A binder for this site on pyridoxamine 5'-phosphate oxidase from Mycolicibacterium has to cover β-strands and loops where oily and aromatic side chains lie beside charged ones. Burying the oily groups is favorable, but any polar group stripped of its water needs a new partner.

The target sequence was: MVEERRGGPGSMSEAELVAFLAAQPSGAICVSDDDGRLLAMPARILNKDGDIVTAEVADAELASAFDDELSACVVADSFETYEAIRGVIAQGPAVRVAGQRPVVALTVARVATFSFATDRRRSRSAQAEPD

The starting design, a 68-residue minibinder with three helices, was: MSKIEKVLEILKELFKEYPEIKNLKEAKELFSYLIAKAAMIDKDDNDDEELEELIELVREAFKEKFNQ

Backbone model:
């Protein structure tokens, strides 16, 4: 008798990610301060164009923290029902975009996605993964 | 288990205990913060004592906010 249970969430397909980002989902951006403490602030992903994620923060004062390039992580997620929780996590150097909007551009060094819907699908059908 | 996976498992548990979370903007914001911080910790291989402490504060805040 074999019980195949995987912990953790699944991921989004490329098409799912494109649709998710088209809604300009909100979330957070996180940086490390001089003392090594993690500081997170509200953010919204405006778009992802190739390896560049553009995100908006609350105001110009918060955006000015990125006048010099910082190592950062941007997260956007959807949080409507348990089965619909999904998100994207993008990590890389981020710098303020010149202009009036409080916008930061993050160059993606690493990206990951998560989706709670994938767990439900695995319990009903053979999902690829081996054990 | 990665720190991101740990935070996401806690989210699953909180949904079961406090179903009203799904309708609260504040809960989404807090979880976005947790996920972003967890990803920074995984990236930098930082000590996760701060994450564990933050997770406990979140559990207490949810208990206080929704449990009554």
């Amino acid at each position: 008798m074999v019980e195949e249970r995987r912990g953790g969430p699944g991921s989004m397909s490329e098409a799912e990610l494109v649709a998710f980002l088209a809604a300009q989902p909100s979330g957070a951006i996180c940086v490390s301060d001089d003392d090594g403490r993690l500081l997170a602030m509200p953010a919204r992903i405006l778009n992802k164009d190739g390896d560049i994620v553009t995100a908006e923060v609350a105001d110009a004062e918060l955006a000015s923290a990125f006048d010099d390039e910082l190592s950062a992580c941007v997260v956007a997620d959807s949080f409507e029902t348990y089965e619909a929780i999904r998100g994207v996590i993008a990590q890389g150097p981020a710098v303020r975009v010149a202009g009036q909007r409080p916008v930061v551009a993050l160059t993606v060094a690493r990206v990951a996605t998560f989706s709670f819907a994938t767990d439900r699908r695995r319990s009903r059908s053979a999902q690829a993964e081996p054990d | 288990m990665s720190k991101i996976e740990k935070v996401l498992e806690i989210l699953k548990e909180l949904f079961k205990e406090y179903p009203e979370i799904k309708n609260l903007k504040e809960a989404k914001e807090l979880f976005s913060y947790l996920i972003a911080k967890a990803a920074m910790i995984d990236k930098d291989d930082n000590d996760d004592e701060e994450l564990e402490e933050l997770i406990e504060l979140v559990r207490e805040a949810f208990k206080e906010k929704f449990n009554q």

All structures and binding outcomes here were predicted computationally, not measured. Mutated residues always belong to the binder, and the partners they touch to the target.

The first design had valine in place of Phe15 in helix 1 and glycine in place of Ala36 in helix 2. Phe15 had rested against the target's Phe79, Tyr82 and Ile85, and Ala36 against Val75. Predicted binding was greatly reduced from the start, and the binder could not be placed reliably. Both mutations removed nonpolar surface, and glycine tends to loosen helices, so either could have been responsible.

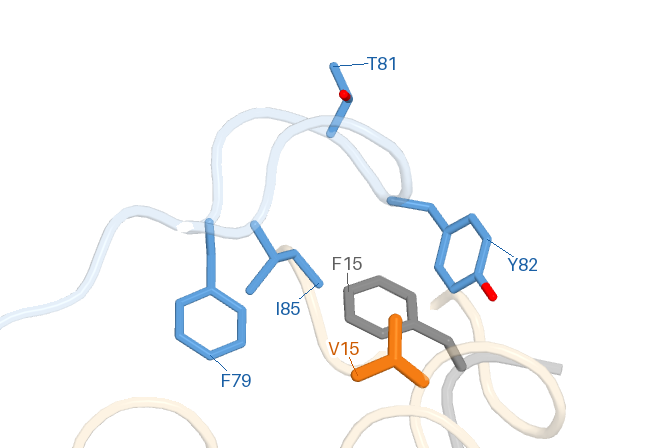
Valine (orange) in place of Phe15 (gray), with target Phe79, Tyr82 and Ile85 (blue). These views use one predicted model apiece and draw its polar contacts as dashes; the description keeps to bonds found in a majority of the models.

The next design, again made from the start, had tyrosine in place of Phe15 and histidine in place of Ala39, whose backbone in helix 2 had hydrogen-bonded to Gln91. It was a poorer predicted binder. Tyr15 kept Phe79 and Tyr82 but lost Ile85, while His39 met Cys73 and Ile89 without the Gln91 bond. The new contacts apparently did not repay the losses.

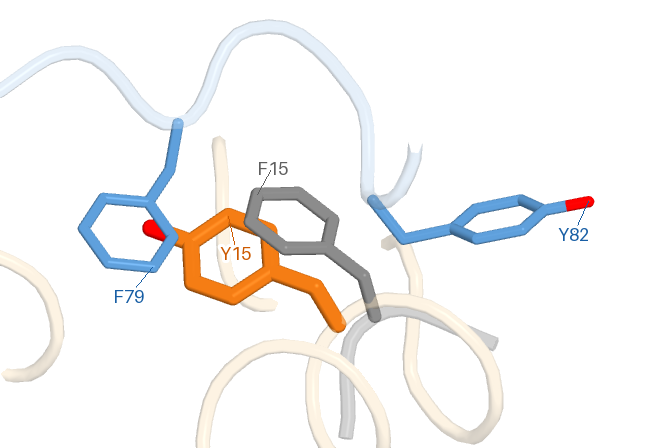
Tyrosine in place of Phe15, near target Phe79 and Tyr82, with the old binder overlaid on the new pose.

Isoleucine in place of Leu11 was paired with tyrosine in place of Arg59. Leu11, in helix 1, had touched Phe79 and Ile85, while Arg59, in helix 3, had no regular partner. Predicted binding improved greatly, making this the best design so far. Tyr59 lay against Ile85 and Phe116 and hydrogen-bonded to the backbone of Glu83, whereas Ile11 made no lasting contact. The binder shifted, giving up several helix 1 contacts as its Leu24 reached Phe79 and its Phe31 reached Ile85 and Phe114. Tyrosine plausibly suited an oily patch with a polar rim, though neither mutation was tested alone.

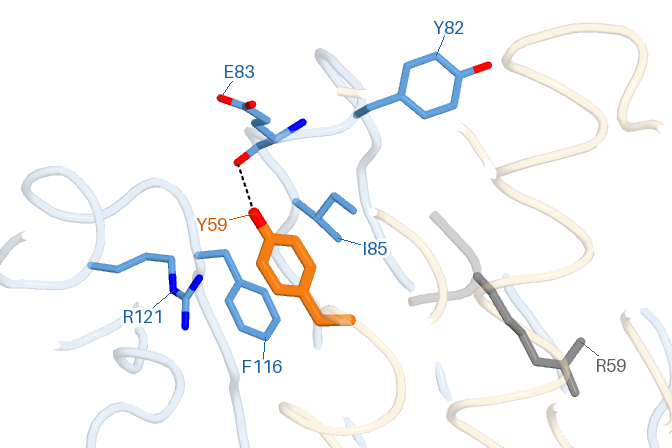
Tyrosine in place of Arg59, near target Glu83, Ile85 and Phe116, with the old binder overlaid on the new pose.

With both carried forward, tyrosine was put in place of Glu56, a helix 3 residue that had formed a salt bridge with Arg121. Predicted binding was essentially unchanged. The ring settled against the target's Gly7 and Gly8, perhaps trading one modest interaction for another.

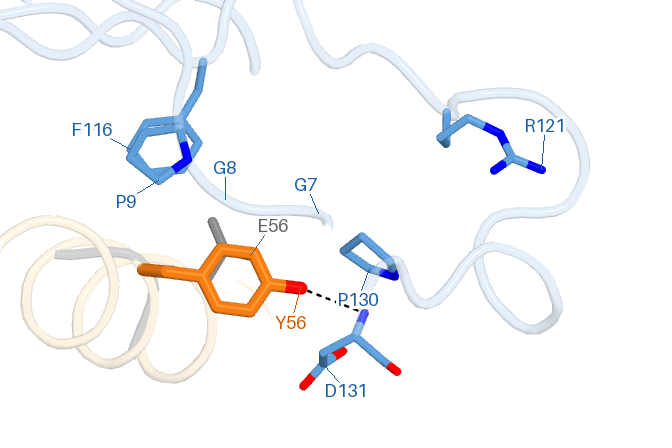
Tyrosine in place of Glu56, with target Gly7, Gly8 and Arg121.

Another design combined methionine in place of Ile35 with serine in place of Asp45. Ile35, in helix 2, had contacted Val75, Ile89 and Phe114, and the loop residue Asp45 had hydrogen-bonded through its backbone to Arg110. This was a better predicted binder, and both mutations were kept. Met35 held Val75 and Phe114, and Ser45 preserved the backbone bond. Flexible methionine may have fitted more comfortably, but the contacts did not explain the gain.

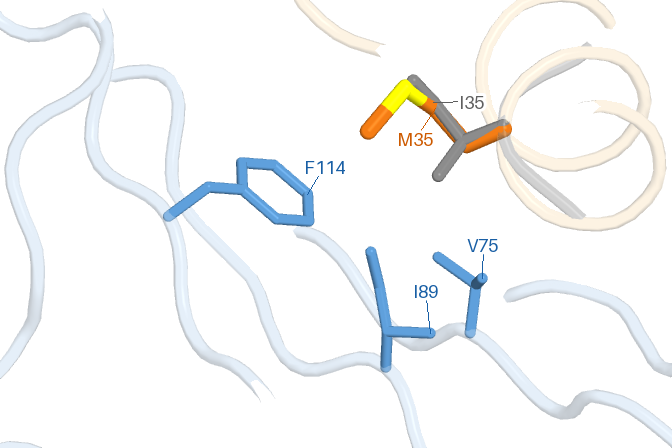
Methionine in place of Ile35, with target Val75, Ile89 and Phe114.

Glutamate in place of Asp47 came with phenylalanine in place of Glu52. Asp47 had grazed Arg110 from the loop, and Glu52, in helix 3, had leaned on the target's Pro9. Predicted binding held level, and neither was retained. Glu47 still grazed Arg110, and Phe52 only brushed Ala112 and Thr113, probably burying little of its ring.

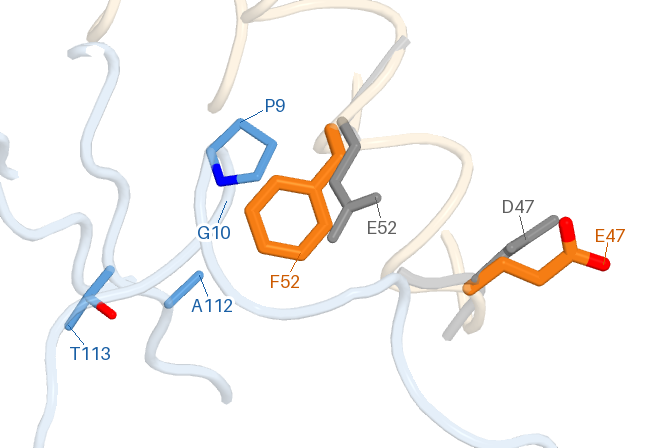
Phenylalanine in place of Glu52 and glutamate in place of Asp47, with target Pro9, Ala112 and Thr113.

Aspartate in place of Glu56 shortened a side chain that by then only skimmed the target's Gly8, Pro9 and Phe116. It was expected to make little difference and was set aside. The same faint contacts persisted, suggesting a peripheral position.

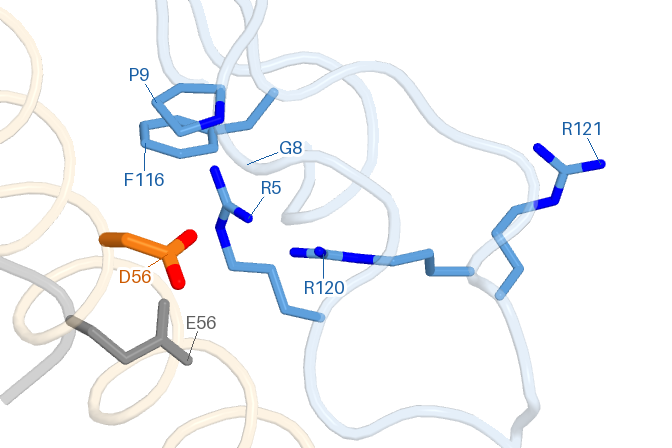
Aspartate in place of Glu56, with target Gly8, Pro9 and Phe116.

Serine in place of Lys43 was tried with methionine in place of Phe66. The loop lysine had lightly touched Ser71, Cys73, Gln91 and Arg110, and Phe66, in helix 3, had rested on Tyr82. Predicted binding fell sharply. Ser43 contacted Gln91, but Met66 let go of Tyr82. The binder shifted, regaining its early helix 1 contacts while its Leu24 left Phe79 and Tyr82. A looser hold on those rings may explain the loss.

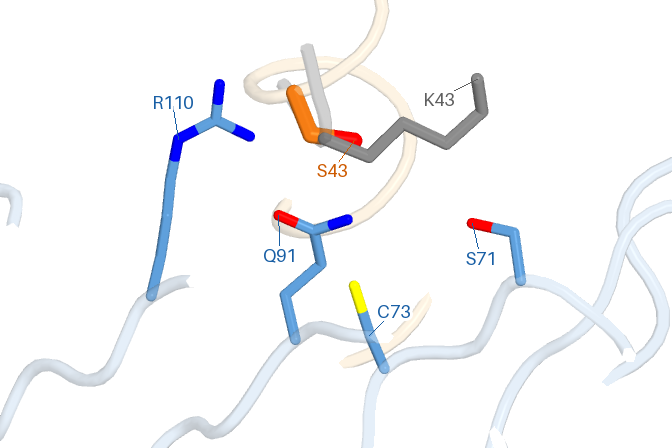
Serine in place of Lys43, with target Ser71, Cys73, Gln91 and Arg110.

Valine in place of Phe66, alone, altered the same contact with Tyr82. Predicted binding improved, giving a new best design so far. Val66 still touched Tyr82, while the binder's Phe62 gained Ile85 and its Lys28 packed against the target's Ser26. A compact side chain may have let its neighbors settle closer.

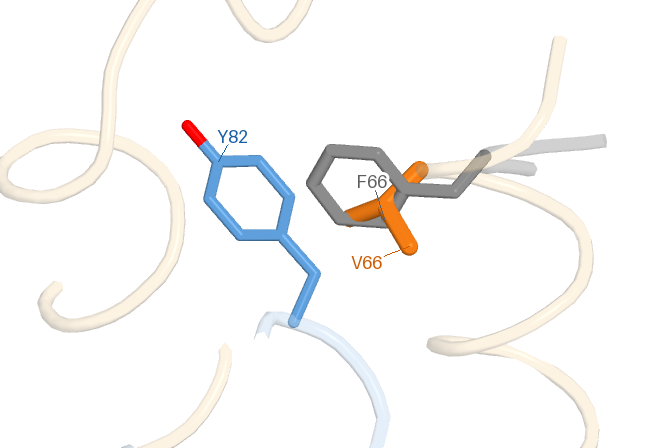
Valine in place of Phe66, beside target Tyr82.

On that background, helix 3 received glutamine in place of Glu52 and arginine in place of Ile55. Glu52 had touched Pro9, and Ile55 had sat against Ile89 and Phe114. The result was a much poorer predicted binder. Gln52 had no stable partner, Arg55 occupied the same oily patch, and the binder's Tyr59 lost Glu83. Burying a charge was a likely cost, although glutamine could have contributed.

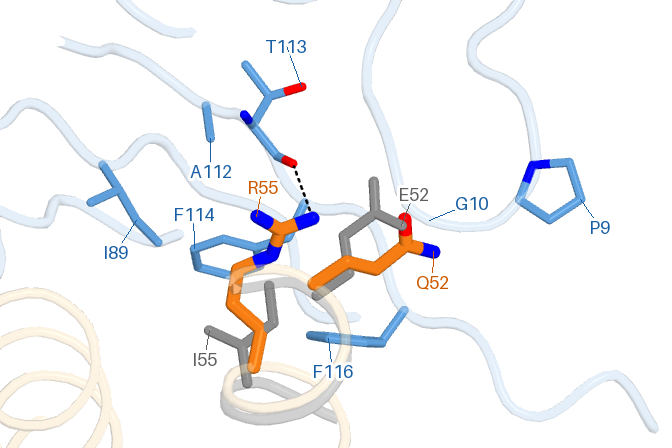
Arginine in place of Ile55 and glutamine in place of Glu52, with target Pro9, Ile89 and Phe114.

Lysine in place of Leu24 was combined with tyrosine in place of Phe62. Leu24, in helix 2, had contacted Phe79 and Tyr82, with a backbone hydrogen bond to the latter, and Phe62, in helix 3, had covered Phe79 and Ile85. Predicted binding stayed about the same, and the pair was not kept. Lys24 preserved leucine's contacts, presumably using its hydrocarbon stem for packing. Tyr62 added a hydrogen bond to the backbone of Tyr82, perhaps offset by the binder's Tyr59 losing Ile85.

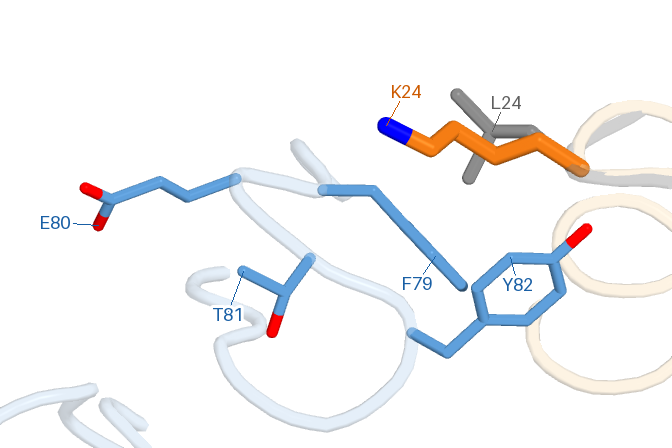
Lysine in place of Leu24, with target Phe79 and Tyr82.

Arginine in place of Tyr33 changed a helix 2 residue that had lain across the target's Ala28, Ala40, Met41 and Pro42. This was expected neither to help nor to hurt, so tyrosine stayed. Of those four, Arg33 touched only Ala40, but a hydrogen bond to that residue's backbone may have compensated.

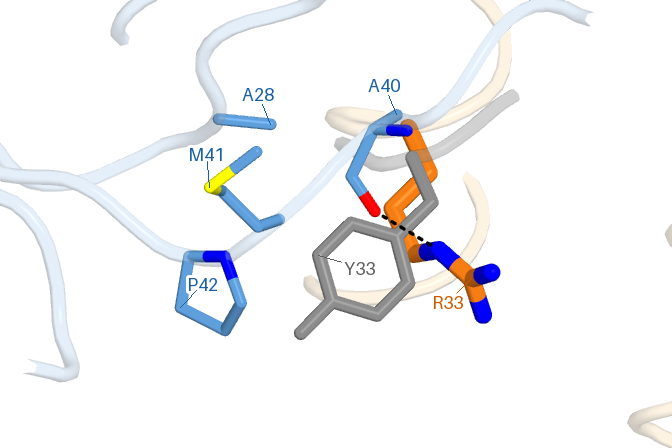
Arginine in place of Tyr33, with target Ala28, Ala40, Met41 and Pro42.

Tyrosine in place of Leu51 enlarged a helix 3 side chain that had rested on Arg110. Predicted binding was greatly reduced. Tyr51 reached Ile89 and Ala112 as well, yet the binder's Tyr59 lost Glu83 and its Lys28 no longer packed against Ser26. The added bulk may have pried other parts of the interface loose.

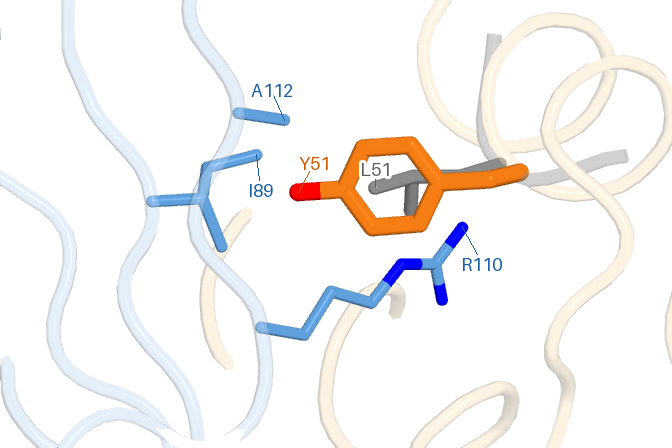
Tyrosine in place of Leu51, with target Ile89, Arg110 and Ala112.

Leucine in place of Asp44, a loop residue without a consistent partner, accompanied tyrosine in place of Lys63, which had touched Glu83 from helix 3. The pair was expected to hurt badly. Leu44 merely brushed Ser71, and although Tyr63 hydrogen-bonded to Glu83, the binder lost backbone bonds from Leu24 to Tyr82 and from Asp42 to Arg110. An altered loop or the removal of a positive charge beside Glu83 could have been responsible.

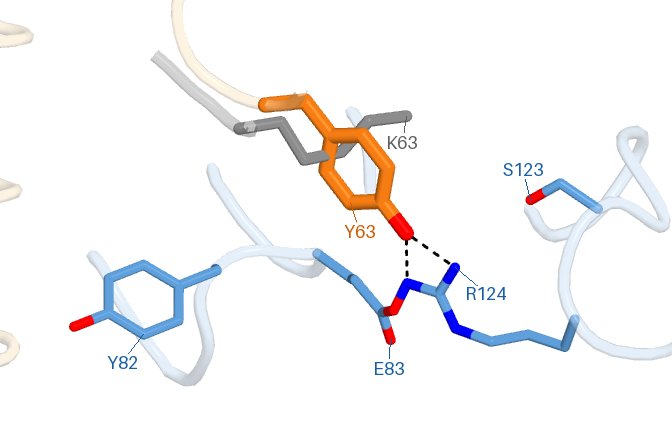
Tyrosine in place of Lys63, with target Tyr82 and Glu83.

Tyrosine in place of Phe62 was then tested alone, adding a hydroxyl to the ring that covered Phe79 and Ile85. Predicted binding dropped steeply. Tyr62 had no lasting contact, and the binder's Tyr59 stopped packing against Glu83. Since tyrosine had been tolerated alongside Lys24, its effect seemed to depend on context, for reasons the contacts left unclear.

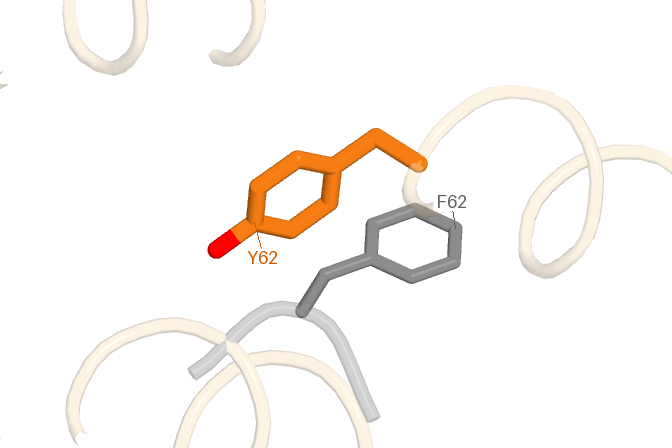
Tyrosine in place of Phe62, with the old binder overlaid on the new pose.

Isoleucine in place of Val66 added one carbon next to Tyr82. Predicted binding scarcely moved, and valine remained. Ile66 made the same contact, suggesting that either β-branched residue fitted.

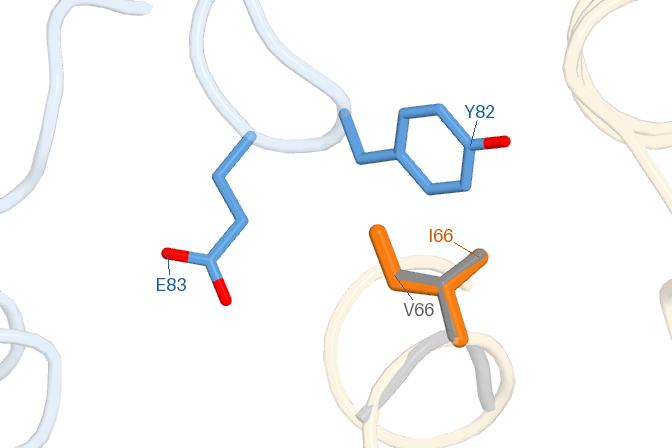
Isoleucine in place of Val66, with target Tyr82 and Glu83.

Phenylalanine in place of Tyr33 removed the hydroxyl from the ring lying over the target's Ala28, Ala40, Met41 and Pro42. The design was a comparable predicted binder and was not adopted. All those contacts survived, so the hydroxyl appeared dispensable.

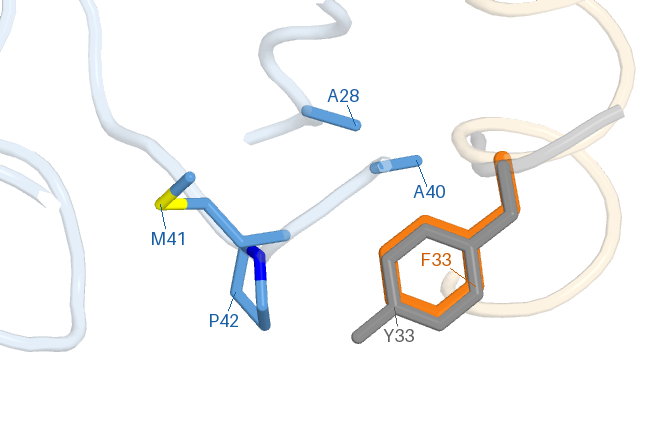
Phenylalanine in place of Tyr33, with target Ala28, Ala40, Met41 and Pro42.

The best design overall carried Ile11, Met35, Ser45, Tyr59 and Val66. It was a far better predicted binder than the start, with a confidently modelled interface.

Its sequence was: MSKIEKVLEIIKELFKEYPEIKNLKEAKELFSYLMAKAAMIDKDSNDDEELEELIELVYEAFKEKVNQ

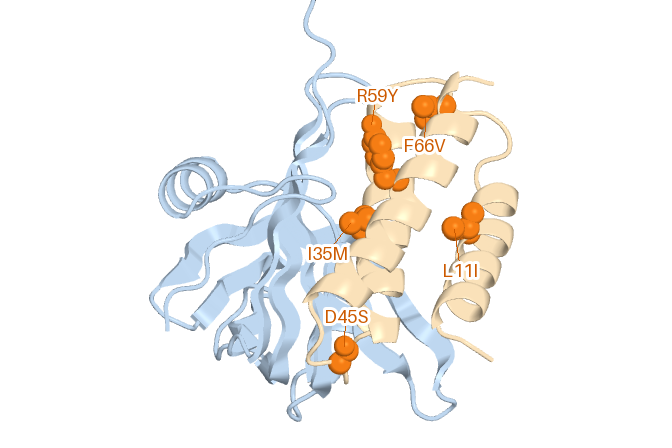
The final complex, with the target pale blue, the binder pale orange and the mutated side chains as orange spheres.

The predictions favored an interface carried by helices 2 and 3. In helix 2, nonpolar Phe31, Met35, Ala36 and Met40 covered the target's strands, while Lys28 and Ser32 supplied polar partners for Asp77, and Asp42 paired with Arg110. In helix 3, the favored set was leucine at 51, isoleucine at 55, tyrosine at 59 reaching Glu83, phenylalanine at 62, lysine at 63, and valine or isoleucine at 66 against Tyr82. Binder positions 33 and 56 tolerated varied chemistry.

The predictions argued against a bulky ring at 51 and tyrosine introduced alone at 62. Less certainly, because the mutations came in pairs, they disfavored a charge at 55, glycine at 36 and methionine at 66. A new contact was not expected to help when it came at the price of the binder's existing bonds to the target's Tyr82 and Glu83.